The binder, an antibody Fv, covers a mostly helical surface of the chaperone modulatory protein CbpM from Hyphomicrobiales, where charged side chains lie among hydrophobic ones beside a loop. All structures and binding effects here are computed, not measured, and may be mistaken.

Target: MTPTTPPTSSPTSSPTSSPMSQQDFLVHSGIEVVTLEIWLDRQWILPDRTAGDPRFTAMDLARARLIRDLIRDFGVNDEGVGVILHLTDQLYDLRRALTALRDAQAAP

Starting design: VH: QVQLQQPGAELVKPGASVKLSCKASGYTLIEYNMNWVKQRPGQGLEWIGNVYLLILFANYNEKFKNKATLTVDTSSSTAYMQLSSLTSDDSAFYYCVRSSQNIFDYWGQGTLVTVSA VL: EIVMTQAAPSVPVTPGESVSISCRSSKSLLDDELGNVLNWFLQRPGQSPQLLIYRASNRASGVPDRFSGSGSETAFTLRTSRVEAEDVGVYYCMQSVGRKGTFGSGTKLELK

Modelled complex:
């Protein structure tokens, strides 16, 4: 009954809306629901829950794809993924701060 | 929709360096990796390396790690490959190719590099 | 290092016939989550390569359904039914398990 039929949608497709529902997130990320539950529990993915149901952004999608790449392409263990994600978040924040500083210096 | 724009040709002298560009548009850059592929005229394809865009980490085929340097300027959505110490063996088409989760779904049109004295 | 072998350098075909192109890998391409990490590309004369099949058996967007892929682990086949003139070109298989990609040497599809 549970054939391993390839999914009809491409796992490289861009989402049609952002933020997206959990179902849309699973389709675009190509991960299984059990995997997402684990990553949410580990706080590797942190969706917006202020409206109750989780809502995912394009950054969350990129993050999910990175996690898979780290595990599969680089052989990173779970502890390493957590460290890398933390450092990546710090890098992203610093890049945003740098961009804001440059924009303030170039302000008309 | 999705576009990877590369200049058509570069004529360069032996011993020089060249920096090839690949301007991406029509998609969210950080969701994908950018790859580079070499093809000598009339011959097969060789993977050079990629950049994992969210972490800006370049990963190289050992054959090319002393020849190619891969970078990305996220503010201009442009990936670059610099080829150094050019010889006639470097005369080829060079393609940029986006990928995600090992699926290589969009190719640039390629830049023909001709190394000629 | 994973070696990709396409034993036939060319395959002559008559328009309207079916053809199969083989690709073998020196190691299994089967991934626990992704399945068989094997891409097929067509490079038409004077063009860049185009993705036809990903993960061994999935057609890429916009690819006609006369193209299909099959196989698992180390042996893979691309099949095209009712060959058309636009199908002429060089077919490459590619693996990208881990951090390195490797292409097969290519199989040229030629009209008789």
């Amino acid at each position: 009954m549970t054939p391993t039929t390839p999914p009809t949608s491409s796992p490289t497709s861009s989402p049609t809306s952002s933020p997206m529902s959990q179902q849309d997130f699973l389709v675009h990320s190509g991960i299984e629901v059990v995997t997402l539950e684990i990553w949410l529990d580990r706080q590797w993915i942190l969706p917006d829950r202020t409206a109750g149901d989780p809502r995912f952004t394009a950054m969350d999608l990129a993050r999910a794809r990175l996690i898979r790449d780290l595990i599969r392409d680089f052989g990173v263990n779970d502890e390493g993924v957590g460290v890398i994600l933390h450092l990546t978040d710090q890098l992203y924040d610093l890049r945003r701060a740098l961009t804001a500083l440059r924009d303030a210096q170039a302000a008309p | 929709q999705v576009q990877l724009q590369q200049p058509g040709a570069e004529l360069v002298k032996p011993g020089a360096s060249v920096k090839l560009s690949c301007k991406a548009s029509g998609y969210t850059l950080i969701e994908y990796n950018m790859n580079w592929v070499k093809q000598r005229p009339g011959q097969g394809l060789e993977w050079i390396g990629n950049v994992y865009l969210l972490i800006l980490f370049a990963n190289y085929n050992e054959k090319f790690k002393n020849k190619a340097t891969l970078t990305v300027d996220t503010s201009s959505s442009t990936a670059y490959m610099q080829l150094s110490s050019l010889t006639s063996d470097d005369s080829a088409f060079y393609y940029c190719v986006r990928s995600s989760q090992n699926i290589f779904d969009y190719w640039g049109q390629g830049t023909l590099v001709t190394v000629s004295a | 290092e994973i070696v990709m072998t396409q034993a036939a350098p060319s395959v002559p075909v008559t328009p309207g016939e079916s053809v199969s192109i083989s690709c073998r890998s020196s190691k299994s391409l089967l991934d626990d989550e992704l399945g068989n990490v094997l891409n097929w590309f067509l490079q038409r004369p004077g063009q860049s390569p185009q993705l036809l099949i990903y993960r061994a058996s999935n057609r890429a967007s916009g690819v006609p359904d006369r193209f299909s892929g099959s196989g698992s682990e180390t042996a893979f086949t691309l099949r095209t039914s009712r060959v058309e003139a636009e199908d002429v070109g060089v077919y490459y298989c590619m693996q990208s398990v881990g951090r390195k990609g490797t292409f097969g040497s290519g199989t040229k599809l030629e009209l008789k």

Numbering runs sequentially along each chain. Binder residues are marked VH or VL; unmarked residues are the target's.

## Candidate 1

Q: Does VH Tyr27Ile compromise binding relative to the starting design?

A: Yes, it is predicted to. This CDR-H1 tyrosine only grazes Ser14, and the variant cannot be placed reliably. So faint a contact hardly explains the loss; the ring may support the loop's shape.

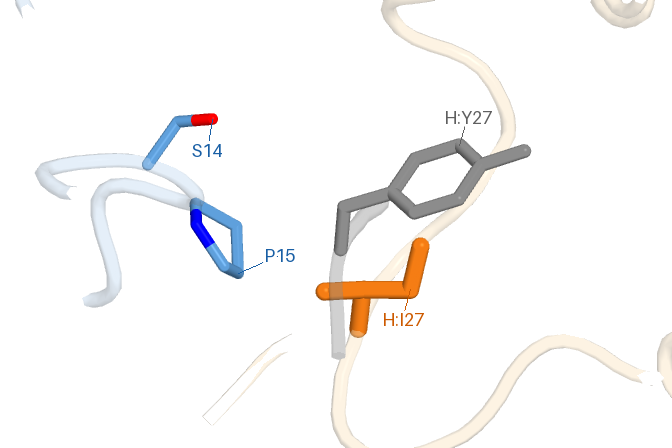
VH Tyr27Ile near Ser14 and Pro15, with the old side chain gray, the new one orange and target residues blue. In every panel, a dashed line is a polar contact in that particular model; the discussion ignores those that don't recur across predictions.

## Candidate 2

Q: Suppose VH Tyr52Asp/VL Leu34Phe were introduced. What would happen to binding?

A: It would probably weaken greatly. In CDR-H2, VH Tyr52 lies against Asp69, Asp73 and Phe74, hydrogen-bonding to Asp73; in CDR-L1, VL Leu34 touches Arg68 and Arg72. The variant's position is uncertain. An acid facing two aspartates may be repelled, but either substitution could be responsible.

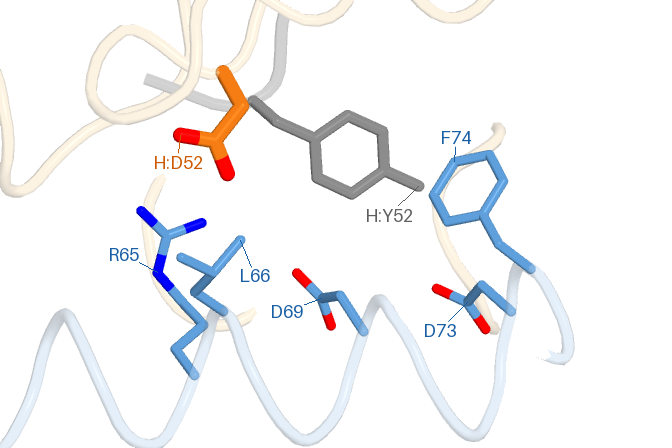
VH Tyr52Asp with Asp69, Asp73 and Phe74.

## Candidate 3

Q: Does the VH Tyr52Trp variant still hold onto the target as well as before?

A: No, it is predicted to hold on far less well. No dependable binding arrangement emerges. Tryptophan is bulkier and lacks the hydroxyl, suggesting that an aromatic ring alone is insufficient.

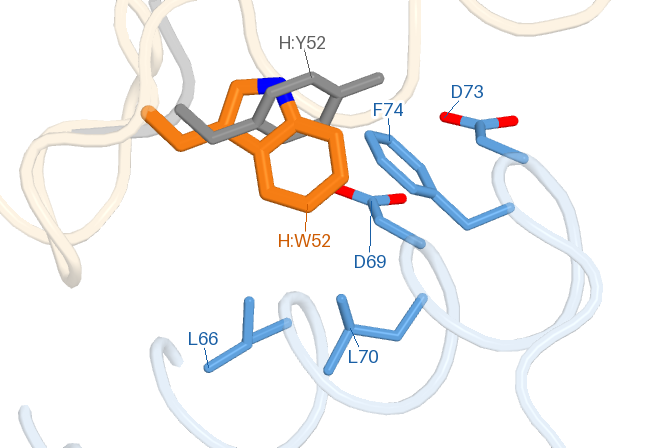
VH Tyr52Trp with Leu66, Asp69, Asp73 and Phe74.

## Candidate 4

Q: Does VH Ile30Tyr/Asp105Tyr make this a better binder?

A: No, a much worse one by prediction. VH Ile30 in CDR-H1 rests on Met59 and Ala62, while VH Asp105 in CDR-H3 hydrogen-bonds to Thr12. The variant has no trustworthy placement; either new ring might crowd its site.

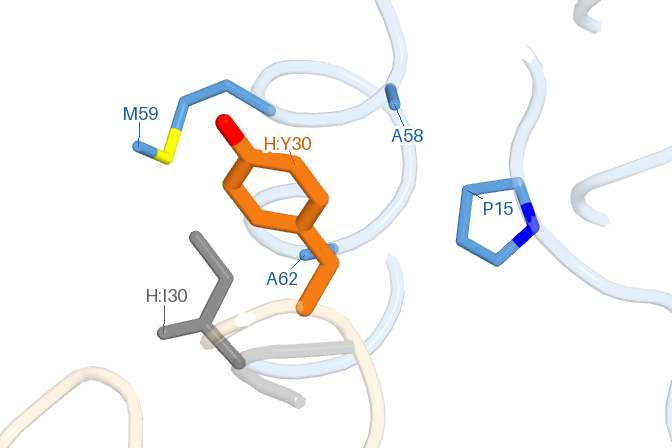
VH Ile30Tyr near Met59 and Ala62.

## Candidate 5

Q: Is VH Glu31Asp predicted to improve on the running best?

A: No, it is a step backward. The CDR-H1 glutamate touches Leu61 and forms a salt bridge with Arg65. Aspartate keeps the charge but may lack the reach, though the variant's geometry is too uncertain to tell.

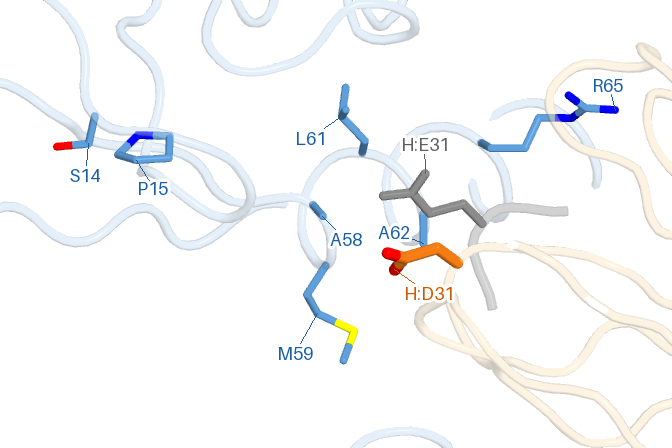
VH Glu31Asp near Leu61 and Arg65.

## Candidate 6

Q: True or false: VH Asn33Leu/Leu53Pro would boost affinity.

A: True, predicted affinity goes up, and both carry forward. VH Asn33 in CDR-H1 only brushes Asp69, and neither new residue touches the target steadily, so the benefit seems indirect, perhaps through loop shape.

VH Tyr52 switches its hydrogen bond from Asp73 to Asp69 and gains Leu66, while VH Thr28 meets Ala58. Arg68 loses contact with VL Leu34 but escapes the like charge of VL Arg55. This candidate cannot separate the two substitutions.

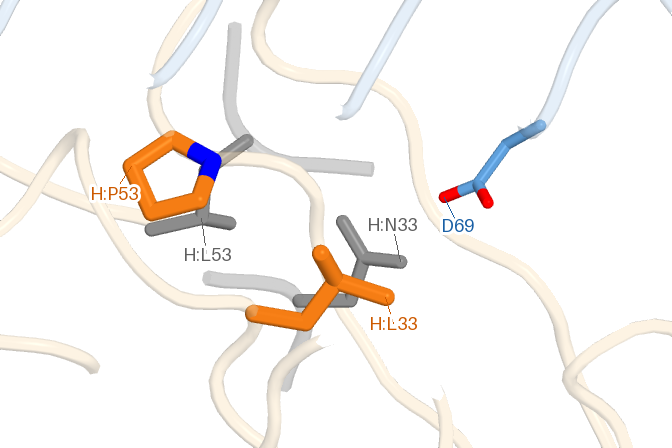
VH Asn33Leu/Leu53Pro, with Asp69 shown.

## Candidate 7

Q: Does VH Gln101Asp compromise binding relative to the running best?

A: No, it is predicted to match it, and is not kept. Light CDR-H3 contacts give way to salt bridges with Arg65 and Arg68. However, the binder shifts and CDR-H1 loses packing against Ala58, Leu61 and Ala62, possibly cancelling the gain.

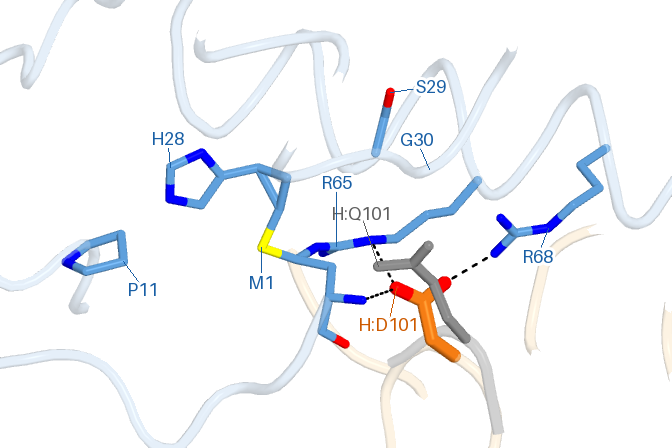
VH Gln101Asp with Arg65 and Arg68.

## Candidate 8

Q: Suppose VH Asn102Lys were introduced. What would happen to binding?

A: It would likely improve, so the lysine stays. This CDR-H3 asparagine has no lasting target contact in the running best, whereas the long, positive lysine reaches Asp73. That salt bridge apparently outweighs a lost backbone hydrogen bond from VH Leu54 to Arg95.

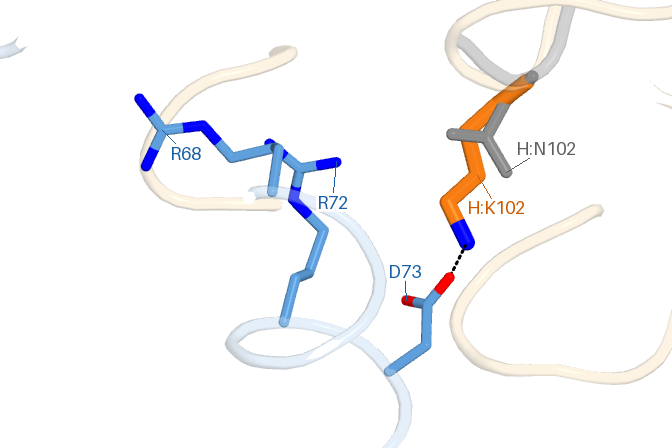
VH Asn102Lys with Arg68, Arg72 and Asp73.

## Candidate 9

Q: Does the VL Arg99Lys variant hold on as well as before?

A: Yes, just as well in the model. Both CDR-L3 side chains lie against Phe74, suggesting that either long, positive residue serves. Arginine stays.

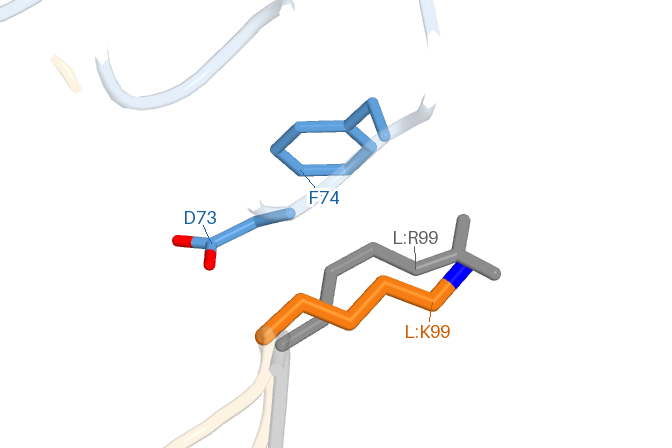
VL Arg99Lys beside Asp73 and Phe74.

## Candidate 10

Q: Does VL Gly98Asn make this a better binder?

A: No, predicted binding is no different. The CDR-L3 glycine skims Asp73, and asparagine finds no stable partner. VL Glu33 and VL Leu34 gain packing against Arg72 and Arg68, respectively, without evident benefit. Glycine stays.

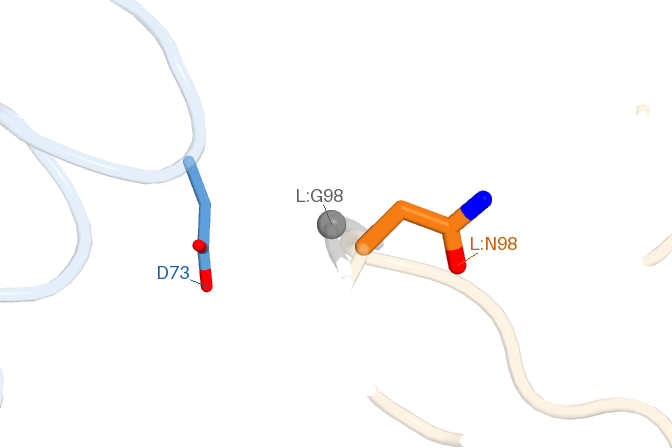
VL Gly98Asn near Asp73.

## Candidate 11

Q: Is VH Tyr52Ser/Ser100Asn predicted to improve on the running best?

A: No, it is a large step backward. It replaces the ring contacting Leu66, Asp69 and Phe74, plus a CDR-H3 serine that hydrogen-bonds to Arg65. The resulting complex is poorly defined. Losing tyrosine is the likelier cause, given candidate 3, but asparagine may contribute.

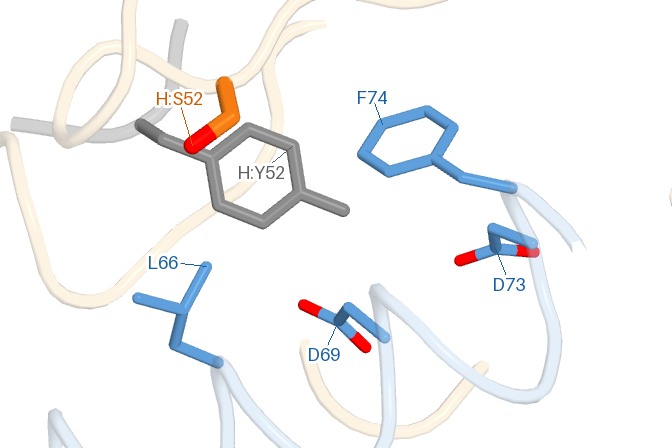
VH Tyr52Ser with Leu66, Asp69 and Phe74.

## Candidate 12

Q: True or false: VH Ser100Val would boost affinity.

A: True, computed affinity rises, and valine joins the running best. The hydrogen bond to Arg65 gives way to packing against Thr12 and Arg65, whose stem offers nonpolar surface. VH Asp105 also settles against Thr12, while VL Asp31 and VL Asp32 gain salt bridges to Arg68 and Arg72, respectively. Valine may seat the whole interface better.

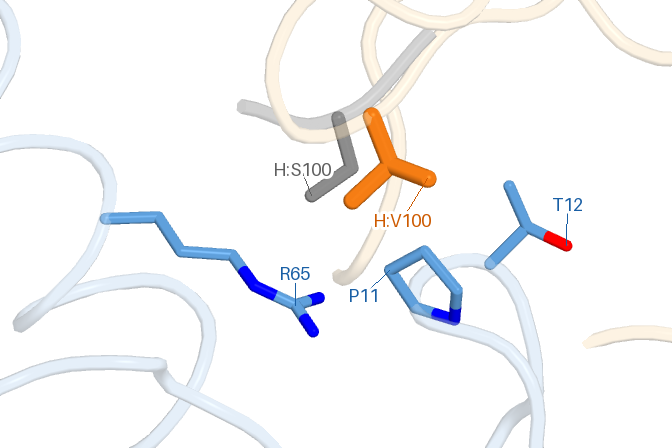
VH Ser100Val with Pro11, Thr12 and Arg65.

## Candidate 13

Q: Does VH Gln101Asp/VL Lys100Thr compromise binding relative to the running best?

A: No, it is predicted to match it; neither is kept. VH Gln101 now hydrogen-bonds to the backbone of Pro11 and His28, and aspartate trades this for salt bridges to Arg65 and Arg68. VL Asp31 and VL Leu34 lose Arg68, and VH Ile30 loses Ala62. VL position 100, in CDR-L3, makes no steady contact either way.

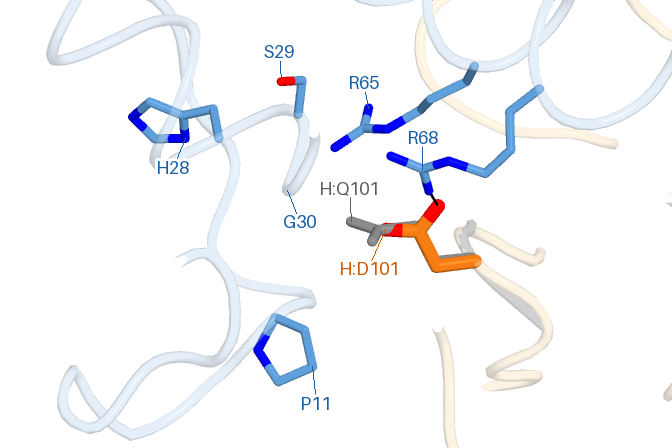
VH Gln101Asp with Pro11, His28, Arg65 and Arg68.

## Candidate 14

Q: Suppose VH Val100Lys were introduced. What would happen to binding?

A: It would probably weaken. Lysine still touches Arg65 but brings a like charge close and gives up Thr12. VH Glu31 and VH Tyr32 also lose hydrogen bonds, so repulsion may unsettle neighboring CDR-H1.

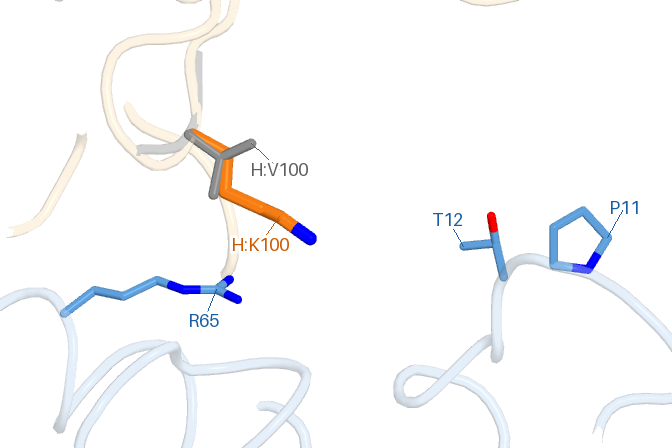
VH Val100Lys with Thr12 and Arg65.

## Candidate 15

Q: Does the VH Gln101Asp variant, without the VL substitution, hold on as well as the running best?

A: Yes, about equally by prediction. Salt bridges to Arg65 and Arg68 again replace the backbone hydrogen bonds, but VL Asp31, VL Glu33 and VL Leu34 all lose Arg68. The new acid seems to compete for an arginine already engaged. Glutamine stays.

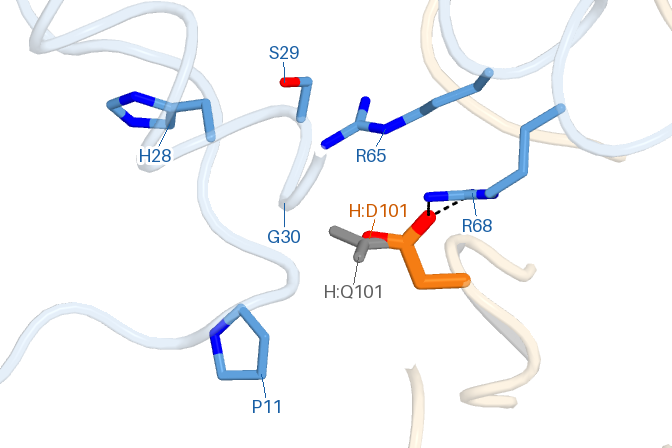
VH Gln101Asp near Pro11, His28, Arg65 and Arg68.

## Candidate 16

Q: Does restoring asparagine with VH Leu33Asn make this a better binder?

A: No, a worse one in the model. Both residues merely brush Asp69, yet VH Ile30 loses Ala62. Leucine therefore helps in this setting, perhaps by supporting CDR-H1.

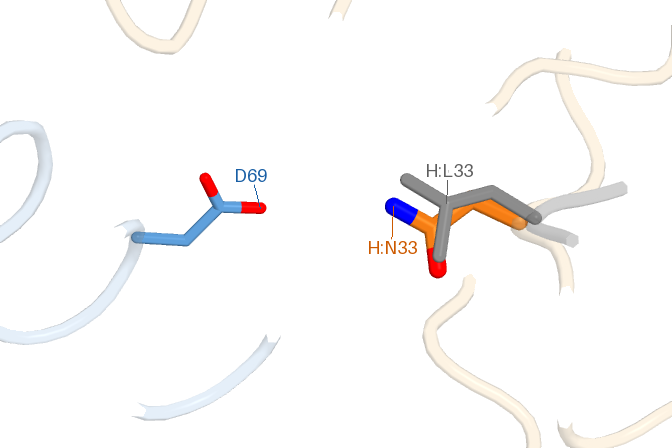
VH Leu33Asn near Asp69.

## Candidate 17

Q: Is VH Leu33Asn/Gln101Asp predicted to improve on the running best?

A: No, it is roughly equal, and neither is kept. VH position 33 still grazes Asp69, and the aspartate pairs with Arg65 and Arg68. Lost are VH Ile30's contact with Ala62, VH Glu31's backbone bond to Arg65 and VL Asp31's bridge to Arg68. Comparison with candidate 16 suggests that the aspartate offsets losing leucine.

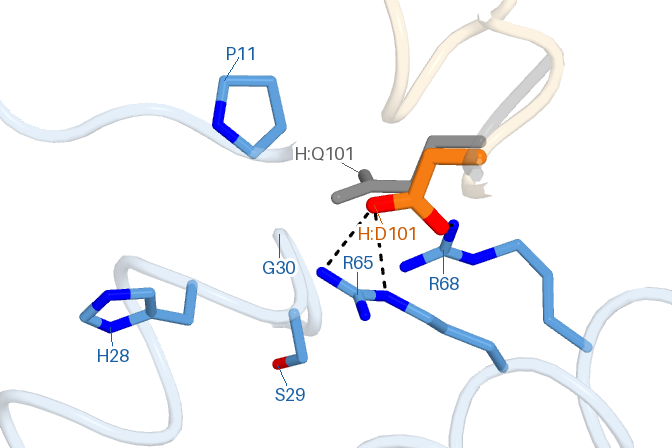
VH Gln101Asp near His28, Arg65 and Arg68.

## What the target wants

The overall best is candidate 12, carrying VH Asn33Leu/Leu53Pro/Ser100Val/Asn102Lys. Its interface is modelled with confidence, and it is predicted to bind far better than the start.

Final design: VH: QVQLQQPGAELVKPGASVKLSCKASGYTLIEYLMNWVKQRPGQGLEWIGNVYPLILFANYNEKFKNKATLTVDTSSSTAYMQLSSLTSDDSAFYYCVRSVQKIFDYWGQGTLVTVSA VL: EIVMTQAAPSVPVTPGESVSISCRSSKSLLDDELGNVLNWFLQRPGQSPQLLIYRASNRASGVPDRFSGSGSETAFTLRTSRVEAEDVGVYYCMQSVGRKGTFGSGTKLELK

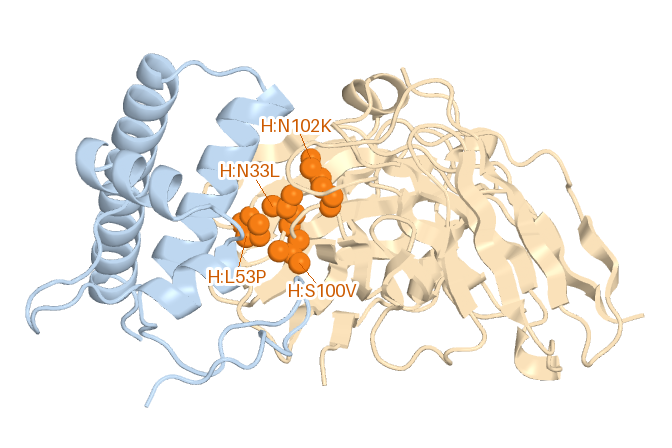
The final complex, with the target pale blue, the binder pale orange and side chains differing from the start as orange spheres.

The predictions favor hydrophobic cover over Met59, Ala62, Leu66 and Phe74, shared among VH Ile30, Leu54, Ile55 and Phe57. They favor tyrosine at VH 52, combining ring packing with a hydrogen bond to Asp69, and glutamate at VH 31. Leucine at VH 33 appears to help indirectly; proline at VH 53 is never tested alone.

In CDR-H3, they favor a compact nonpolar residue at VH 100, against Thr12 and Arg65, and lysine at VH 102 for Asp73. Arg68 and Arg72 are met by the acids at VL 31 to 33, and adding another at VH 101 brings no net gain to the best design.

They argue against replacing VH Tyr52, putting isoleucine at VH 27, shortening VH Glu31, introducing tyrosines together at VH 30 and 105, or placing a positive charge at VH 100 beside Arg65.